# Mutational analysis of a minibinder against a Clostridium YhcG N-terminal domain-containing protein

The starting design was a 67-residue minibinder that laid four β-strands across a mostly helical surface of its target, a YhcG N-terminal domain-containing protein from Clostridium.

Target sequence: MSKEIINTTEELSSLYKNVSALIETTKERVYHSVNSELVLLYWNIGKTIKEDIIKVERAGYGEKVVAALAKELSEQYGRGYSKSNLFRMVQFYEAFPKGEIVATLSQQLTWSYLRKLYQ

Starting binder sequence: EEKEETEVEVTNDKGEKYRLKITQLDDDTQELTLRKIDKNGKETEFTMKMFLPFSFKELKKKKKKKQ

Predicted starting complex, target first:
């Protein structure tokens, strides 16, 4: 009868769906992990510059150090590390100095996707 | 056209809300928006661009270019 055929077809369909879900979940985790890491990286760069340079040095000297840093980082890592962007990262840290909040929000980017998958 | 947004929110013990939004602007460029809303409704907003060290097109290629 068709019972064996139906069971085999449905078993294959269910297996494909489950494996496909695992694959798609992994792809979305990679996507959200990148976002999470960039948010934290930019915040920590801002914190490092603020604490190690700007708080310790006079404003004029601090700006020269950040400009030199931007040149070195741009040569090594490319886009994203211009002087203006480094100062924007400092402003990021200054606006939201509580790292636990930033870390929690960053983790939520990853978990928001998983919650949608599990309804 | 391919503008994707992800937004998450946390509320602390004092009733202050923090919203983090990530918007895809280009293949390697994203916009970060972080908003704080205190319990009185006062809002503070910060926005900046983030640049990916690689393109999401490369990730799409890796998953067999599904589109």
């Amino acid at each position: 009868m068709s019972k064996e055929i139906i069971n085999t077809t449905e078993e294959l369909s269910s297996l494909y769906k489950n494996v496909s879900a695992l694959i798609e979940t992994t792809k979305e985790r990679v996507y959200h992990s990148v976002n999470s890491e960039l948010v934290l990286l930019y915040w920590n760069i801002g914190k490092t510059i603020k604490e190690d340079i700007i708080k310790v040095e006079r404003a004029g000297y601090g700006e020269k150090v950040v400009a030199a840093l931007a040149k070195e980082l741009s040569e090594q890592y490319g886009r994203g590390y211009s002087k203006s962007n480094l100062f924007r990262m400092v402003q990021f840290y200054e606006a939201f100095p509580k790292g636990e909040i930033v870390a929690t929000l960053s983790q939520q980017l990853t978990w928001s996707y998983l919650r949608k998958l599990y309804q | 056209e391919e503008k994707e947004e992800t937004e998450v929110e946390v509320t602390n013990d004092k009733g202050e809300k923090y919203r983090l939004k990530i918007t895809q602007l280009d293949d390697d460029t994203q916009e970060l928006t972080l908003r704080k809303i205190d319990k009185n409704g006062k809002e503070t907003e910060f926005t900046m661009k983030m640049f990916l060290p690689f393109s999401f097109k490369e990730l799409k290629k890796k998953k067999k270019k599904k589109q």

Strands 1 and 2 covered target Phe96, Thr104, Leu105, Gln108 and Leu109, and strand 3 reached target Asn35, Val39 and Phe92. Strand 4 set Phe46, Met48 and Met50 against the surface around target Tyr42 and Phe92, while binder Asp28 formed a salt bridge with target Arg79. All structures and binding effects were computed rather than measured.

## Round 1

Binder glutamine 30 was changed to serine and threonine 47 to glutamate. Gln30 had hydrogen-bonded to target Asn35, and the Thr47 backbone to target Arg88. Carrying both mutations, the binder was predicted to bind more weakly than the starting design, which remained the working design. Both bonds disappeared, and binder Leu32 and Phe46 came away from target Phe92. Serine was probably too short to reach Asn35, although either mutation could have been responsible.

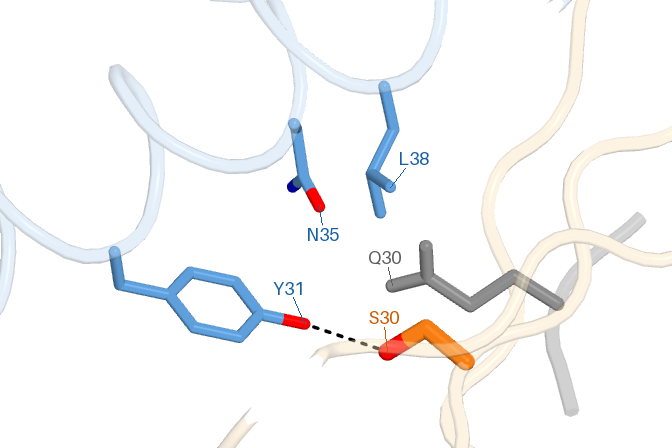
Glutamine 30 to serine, with the old side chain in gray, the new one in orange, and target Tyr31, Asn35 and Leu38 in blue. In every panel, a dashed line is a polar contact in that particular model; the discussion ignores those that don't recur across predictions.

## Round 2

Valine 8, which rested on target Gln108 and Leu109, was changed to threonine. The predicted binding outlook was neutral, and valine stayed. In a shifted pose, Thr8 hydrogen-bonded to the backbone of target Thr104, while binder Gln30 lost its bond to target Asn35. Gains and losses may have cancelled.

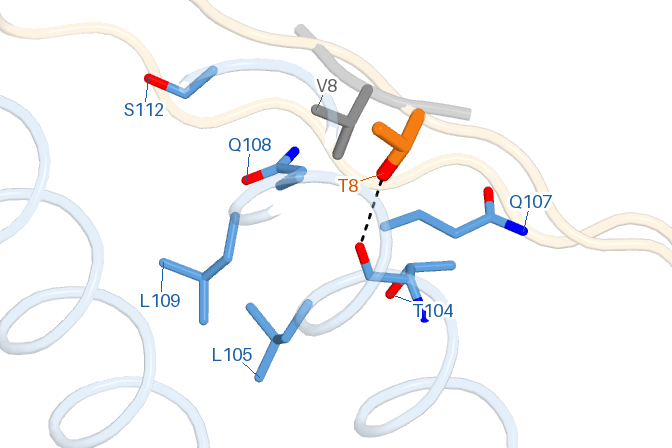
Valine 8 to threonine, with target Thr104, Gln107, Gln108 and Leu109.

## Round 3

Phenylalanine 46, which lay against target Arg88, Gln91 and Phe92, was changed to glutamate. In summary, this was a predicted setback and was discarded. Glu46 found no lasting partner, the binder moved, and the salt bridge to target Arg79 broke. A carboxylate apparently could not replace the ring's broad packing surface, even with an arginine nearby.

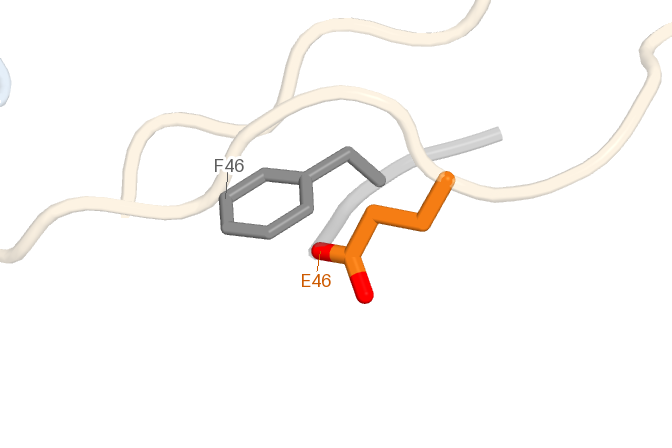
Phenylalanine 46 to glutamate, with the old binder overlaid on the new pose.

## Round 4

Valine 8, in contact with target Gln108 and Leu109, was changed to leucine. The modelled interaction roughly matched that of the working design, which was retained. Leu8 kept only Gln108, while binder Val10 gained target Ile101, suggesting an even trade of nonpolar contact.

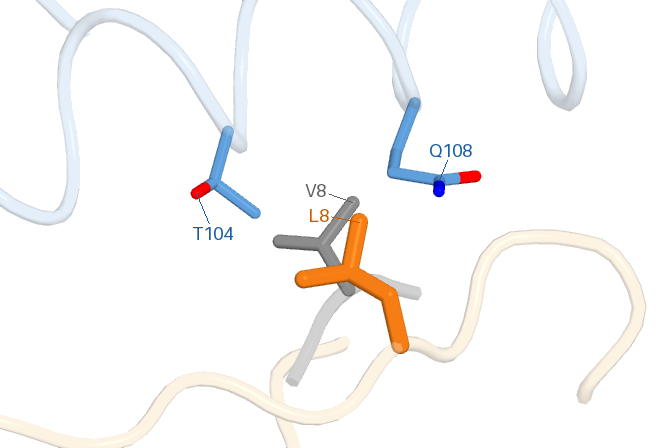
Valine 8 to leucine, with target Thr104 and Gln108.

## Round 5

Leucine 20 was changed to tyrosine and methionine 48 to tryptophan. Leu20 had touched target Leu109, and Met48 had sat among target Tyr42, Arg88, Met89 and Phe92. The computed binding outlook was strongly negative, and the pair was dropped. The binder could no longer be placed reliably. One or both of the large rings may have overcrowded the interface.

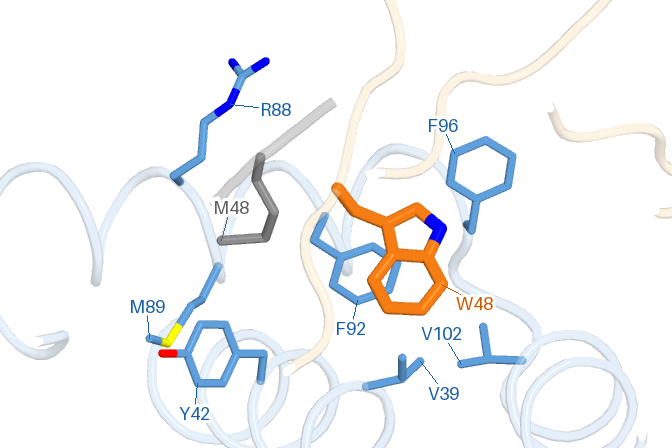
Methionine 48 to tryptophan, overlaid on the earlier pose, with target Tyr42, Arg88, Met89 and Phe92.

## Round 6

Lysine 49, which only grazed target Tyr42 and Asn85, was changed to leucine. The prediction amounted to a neutral change, and lysine stayed. Leu49 hydrogen-bonded to Asn85 through its backbone. Side chains alternate sides along a strand, so this one probably pointed away from the surface engaged by binder Met48 and Met50.

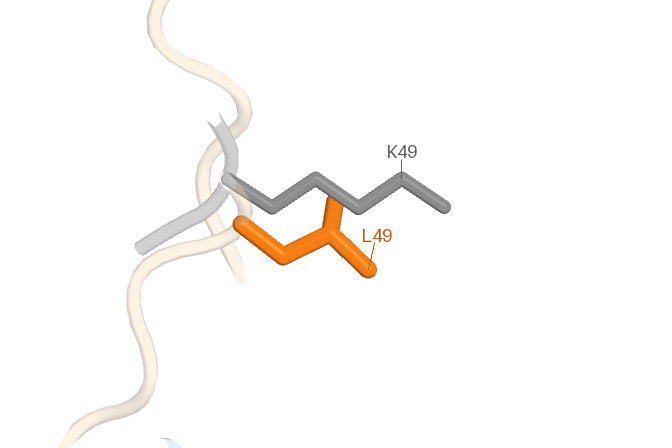
Lysine 49 to leucine on the binder.

## Round 7

Isoleucine 22, which leaned on target Leu109, was changed to lysine. With this mutation, the binder was expected to bind more weakly, and isoleucine was kept. The pose shifted, with Lys22 lying against target Asn35 and hydrogen-bonding to target Gln108. These polar partners apparently did not compensate for the lost hydrophobic pairing.

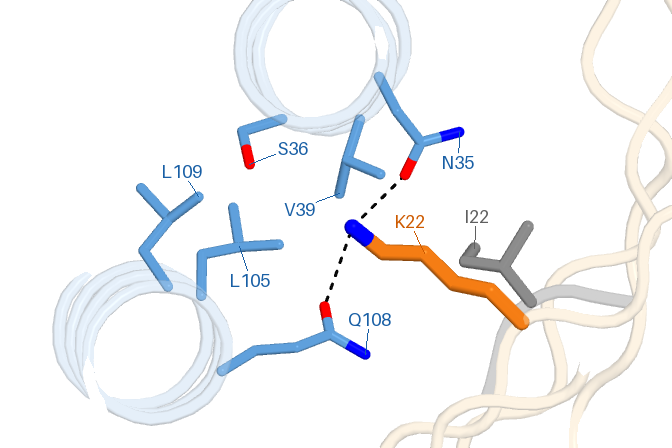
Isoleucine 22 to lysine, with target Asn35, Gln108 and Leu109.

## Round 8

Phenylalanine 56, which touched target Tyr31 from the binder's helix, was changed to glutamine. The predicted binding outlook was positive, and this variant became the working design. Gln56 made no consistent target contact, but binder Gln30 now hydrogen-bonded to Tyr31 and binder Leu52 settled against it. Removing the bulky ring may have freed the tyrosine for these partners.

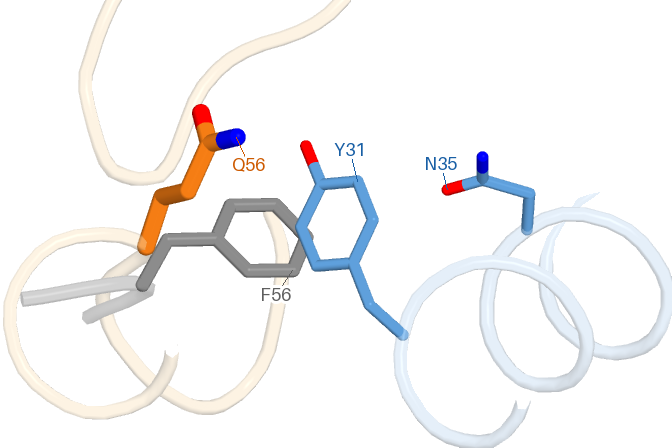
Phenylalanine 56 to glutamine, with target Tyr31 and Asn35.

## Round 9

Tyrosine 18 was changed to valine, glutamine 30 to arginine, leucine 32 to valine and leucine 34 to tyrosine. On the target, Tyr18 had covered Phe96, Ile101 and Leu105, Gln30 had bonded to Tyr31 and Asn35, Leu32 had met Val39 and Phe92, and Leu34 had met Phe96.

Overall, the set was a predicted setback and was not kept. Val18 retained only Phe96, Arg30 bonded only to Asn35, and Val32 fell out of contact, although Tyr34 added target Ala95. The shorter valines plausibly left hydrophobic surface uncovered.

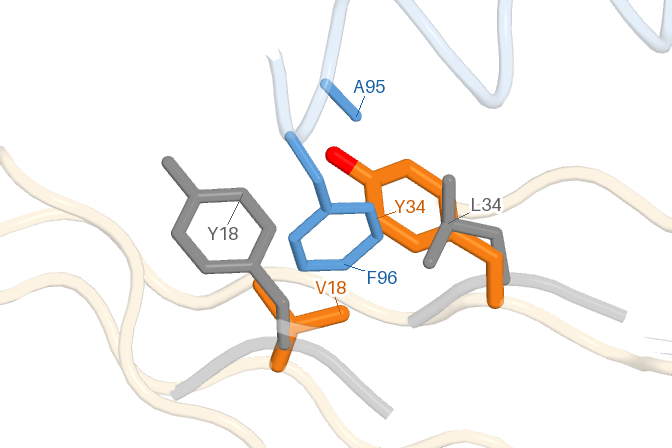
Leucine 34 to tyrosine and tyrosine 18 to valine, with target Ala95 and Phe96.

## Round 10

Asparagine 12 and leucine 34 were each changed to phenylalanine, phenylalanine 51 to glutamine and lysine 60 to asparagine. Leu34 had touched target Phe96, and Phe51 had rested on target Arg79 and Gly80 with a backbone bond to target Tyr42. The other two had no regular target partner.

Carrying these mutations, the binder formed a weaker modelled interaction, and the working design stood. Phe12 reached target Ile101 and Thr104, Phe34 added target Phe92 and Leu105, and Gln51 added a hydrogen bond to Arg79. These gains did not explain the decline.

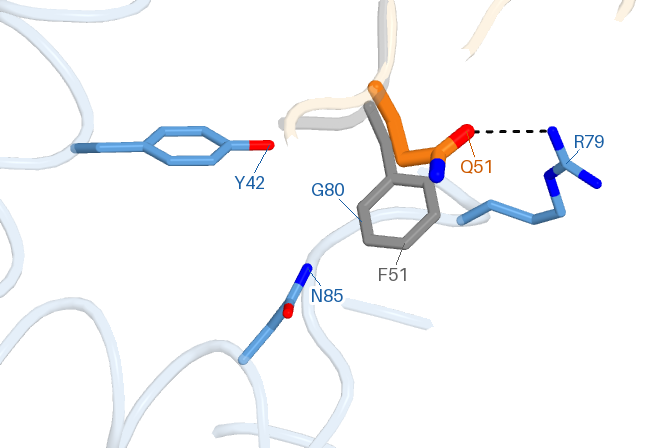
Phenylalanine 51 to glutamine, with target Tyr42, Arg79 and Gly80.

## Round 11

Methionine 50 was changed to asparagine and proline 53 to lysine. Met50 had covered target Leu38, Val39 and Tyr42, and Pro53 had touched target Val34. The computed outlook for binding was sharply negative, and neither mutation was kept. No dependable arrangement of the complex emerged. Polar side chains probably suited this nonpolar patch poorly.

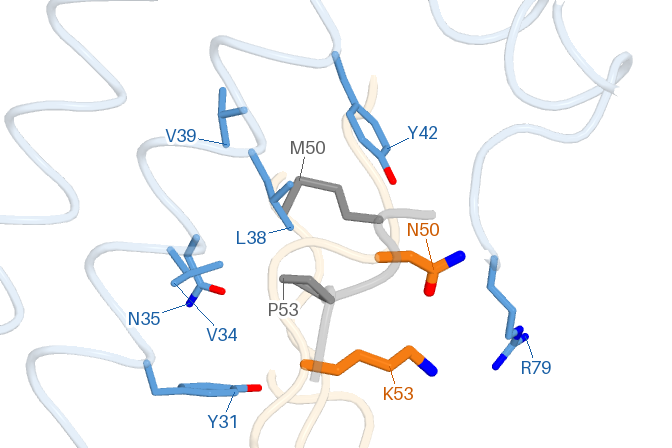
Methionine 50 to asparagine and proline 53 to lysine, overlaid on the earlier pose, with target Val34, Leu38, Val39 and Tyr42.

## Round 12

Proline 53, beside target Val34, was again changed to lysine, and lysine 60, which had no steady partner, to threonine. The result was a large predicted setback, and the pair was rejected. Lys53 only brushed target Tyr77, and the binder shifted, separating its Val8 from target Leu109 and its Val10 from target Leu105. Losing the loop's nonpolar contact seemed the likelier cause, though it was not tested alone.

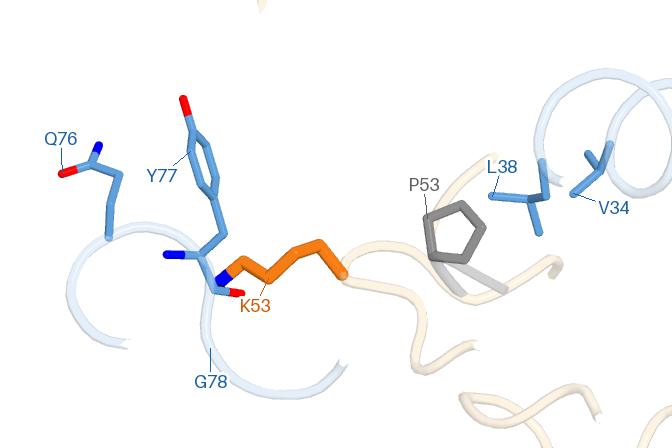
Proline 53 to lysine, with target Val34, Leu38 and Tyr77.

## Round 13

Valine 8 was changed to isoleucine, valine 10 to alanine, phenylalanine 46 to tryptophan and methionine 48 to glutamate. The valines had lined the target helix between Thr104 and Leu109, while Phe46 and Met48 both touched target Arg88 and Phe92. This variant was predicted to bind far more weakly than the working design and was discarded. Its position on the target was uncertain. Placing a charge in the largely hydrophobic site of Met48 was one plausible cause.

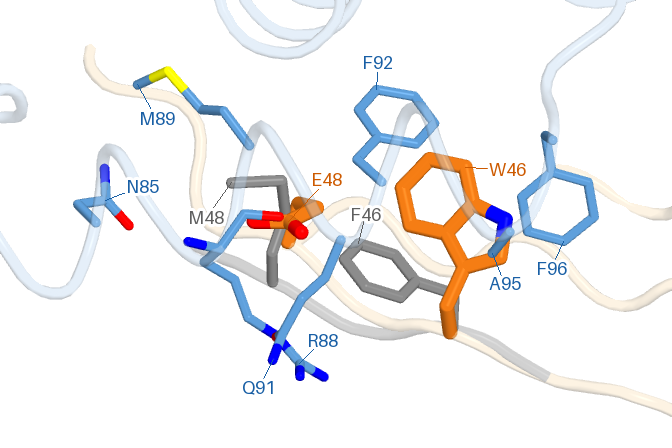
Methionine 48 to glutamate and phenylalanine 46 to tryptophan, overlaid on the earlier pose, with target Arg88, Met89 and Phe92.

## Round 14

Leucine 20 was changed to glutamine, glutamine 30 to leucine, phenylalanine 51 to tyrosine and proline 53 to valine. Their target partners had been Val39 and Leu105 for Leu20, Tyr31 and Asn35 for Gln30, Tyr42, Arg79 and Gly80 for Phe51, and Val34 for Pro53.

The modelled binding outlook was strongly negative, and the set was dropped. Tyr51 preserved the old contacts, but Gln20 lost Val39, Leu30 gave up both hydrogen bonds, and Val53 left Val34. These losses may have added up.

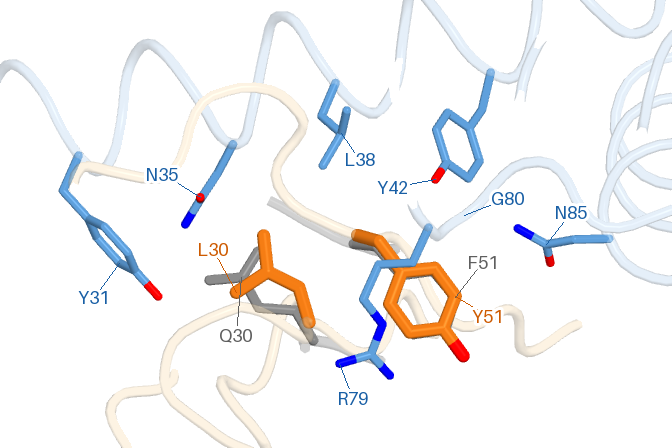
Phenylalanine 51 to tyrosine and glutamine 30 to leucine, with target Tyr31, Asn35, Tyr42 and Arg79.

## Round 15

Glutamine 30, hydrogen-bonded to target Tyr31 and Asn35, was changed to leucine, and glutamine 56, which lacked a stable contact, to methionine. Together they were a predicted setback, and both glutamines stayed. Leu30 touched Asn35 without bonding, and Met56 lay on target Tyr31 and Val34. The pose shifted, costing contacts with target Leu105 and Leu109. Consistent with round 8, a hydrogen bond to Tyr31 seemed more useful than a hydrophobic residue at binder position 56.

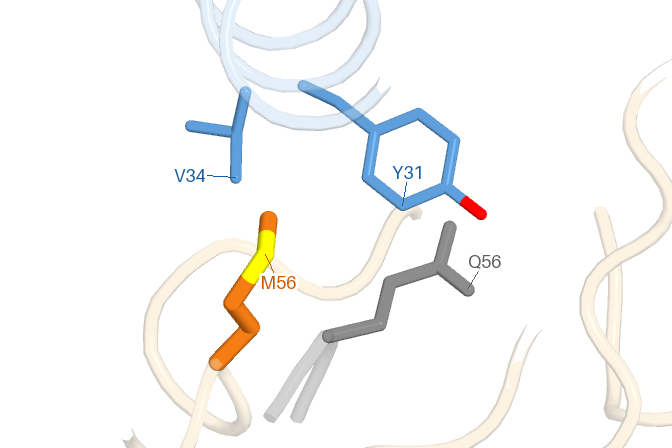
Glutamine 56 to methionine, with target Tyr31 and Val34.

## Round 16

Threonine 6 was changed to valine, glutamine 24 to phenylalanine, phenylalanine 46 to leucine and methionine 48 to arginine. Thr6 had hydrogen-bonded to target Tyr113 and Gln24 to target Tyr31, while Phe46 and Met48 shared target Arg88 and Phe92. With these mutations, the computed interaction was much weaker, and none was adopted. No trustworthy pose was obtained. Charge at position 48 was again a suspect, alongside the removal of hydrogen-bonding groups and an aromatic ring.

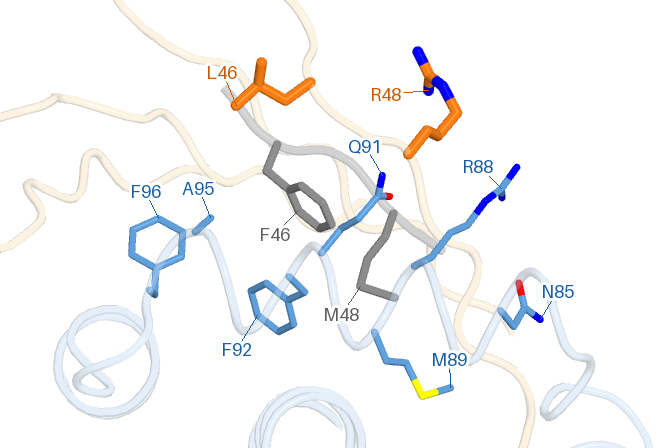
Methionine 48 to arginine and phenylalanine 46 to leucine, with target Arg88, Met89 and Phe92.

## Round 17

Valine 10, against target Thr104 and Leu105, was changed to alanine, and proline 53, against target Val34, to leucine. The predicted binding outlook was positive, and both mutations entered the working design. Ala10 kept only Leu105, whereas Leu53 reached target Leu38. Because alanine gave up contact, the longer hydrophobic side chain at 53 was the more plausible contributor, but the two were not separated.

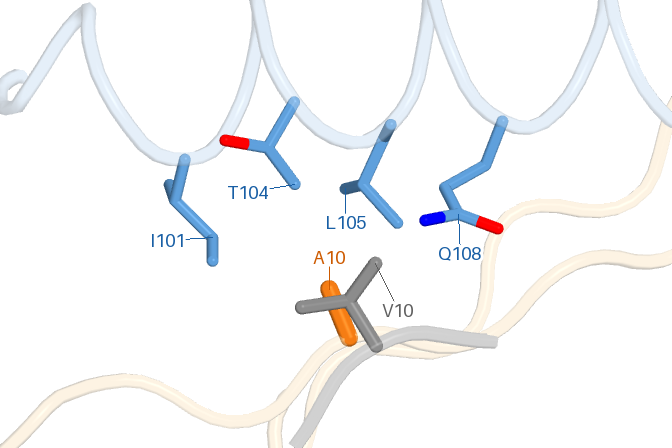
Valine 10 to alanine, with target Ile101, Thr104 and Leu105.

## Round 18

Glutamate 9 was changed to serine, alanine 10 to methionine, glutamate 16 to aspartate and leucine 34 to methionine. Ala10 had touched target Leu105 and Leu34 target Phe96, while the glutamates made little or no contact.

In sum, this was a predicted improvement, and all four were carried forward. Met10 spanned target Ile101, Thr104 and Leu105, and Met34 spanned target Phe92, Phe96 and Leu105. Ser9 and Asp16 remained peripheral. The flexible methionines may have filled this hydrophobic patch better, even though binder Tyr18 lost target Leu105 and binder Leu52 lost target Tyr31.

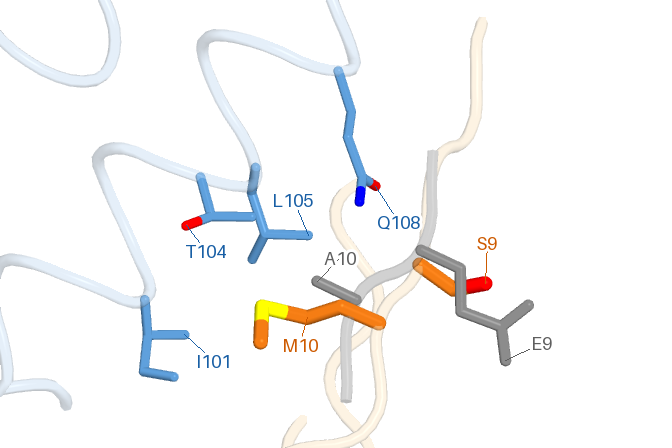
Alanine 10 to methionine and glutamate 9 to serine, with target Ile101, Thr104, Leu105 and Gln108.

## Round 19

Glutamate 5, which skimmed target Lys116, was changed to aspartate, and threonine 6 to alanine. Thr6 had rested on target Leu109 and Tyr113 and hydrogen-bonded to Lys116. Carrying the pair, the binder was predicted to bind far more weakly, and the working design was retained. Asp5 formed a salt bridge with target Arg115 and the Ala6 backbone bonded to target Gln108, but the pose moved and binder Met10 lost target Leu105. Threonine may have helped hold strand 1 in place.

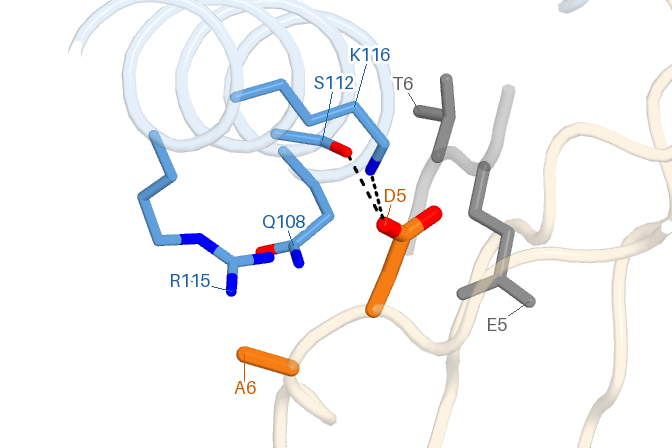
Threonine 6 to alanine and glutamate 5 to aspartate, with target Gln108, Arg115 and Lys116.

## The final design

The best design was that of round 18, which was predicted to bind far better than the start. It differed by Ser9, Met10, Asp16, Met34, Leu53 and Gln56.

Final binder sequence: EEKEETEVSMTNDKGDKYRLKITQLDDDTQELTMRKIDKNGKETEFTMKMFLLFSQKELKKKKKKKQ

In its confidently modelled interface, binder Leu53 and Phe54 touched target Val34 and made backbone hydrogen bonds to target Asn35, while binder Gln56 and Leu59 lay against target Tyr31. Binder Lys14 sat near target Lys98, a possible source of repulsion.

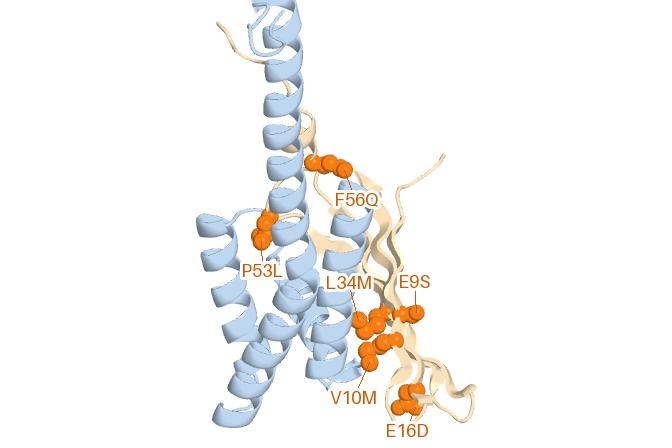
The final complex, with the target in pale blue, the binder in pale orange, and side chains that differ from the start as orange spheres.

## What this target wants from a binder

The predictions favored a hydrophobic sheet face anchored by strand 4, with an aromatic ring at binder position 46 and methionines at 48 and 50 over target Leu38, Tyr42, Met89 and Phe92. They also favored Tyr18 and aliphatic residues at 20, 22 and 32. Methionines at 10 and 34, facing target Leu105, and leucine at 53, facing target Val34 and Leu38, belonged to the improving combinations. Toward the edges, the preferred binder residues were polar: threonine at 6 and glutamine at 30 and 56. Positions 8 and 49 tolerated the substitutions tried.

The predictions disfavored lysine at binder position 22 and glutamate at 46. On the less direct evidence of combined mutations, they also argued against charge or a bulky ring at 48, a polar residue at 50, lysine at 53, and shorter side chains at 6, 18 and 32.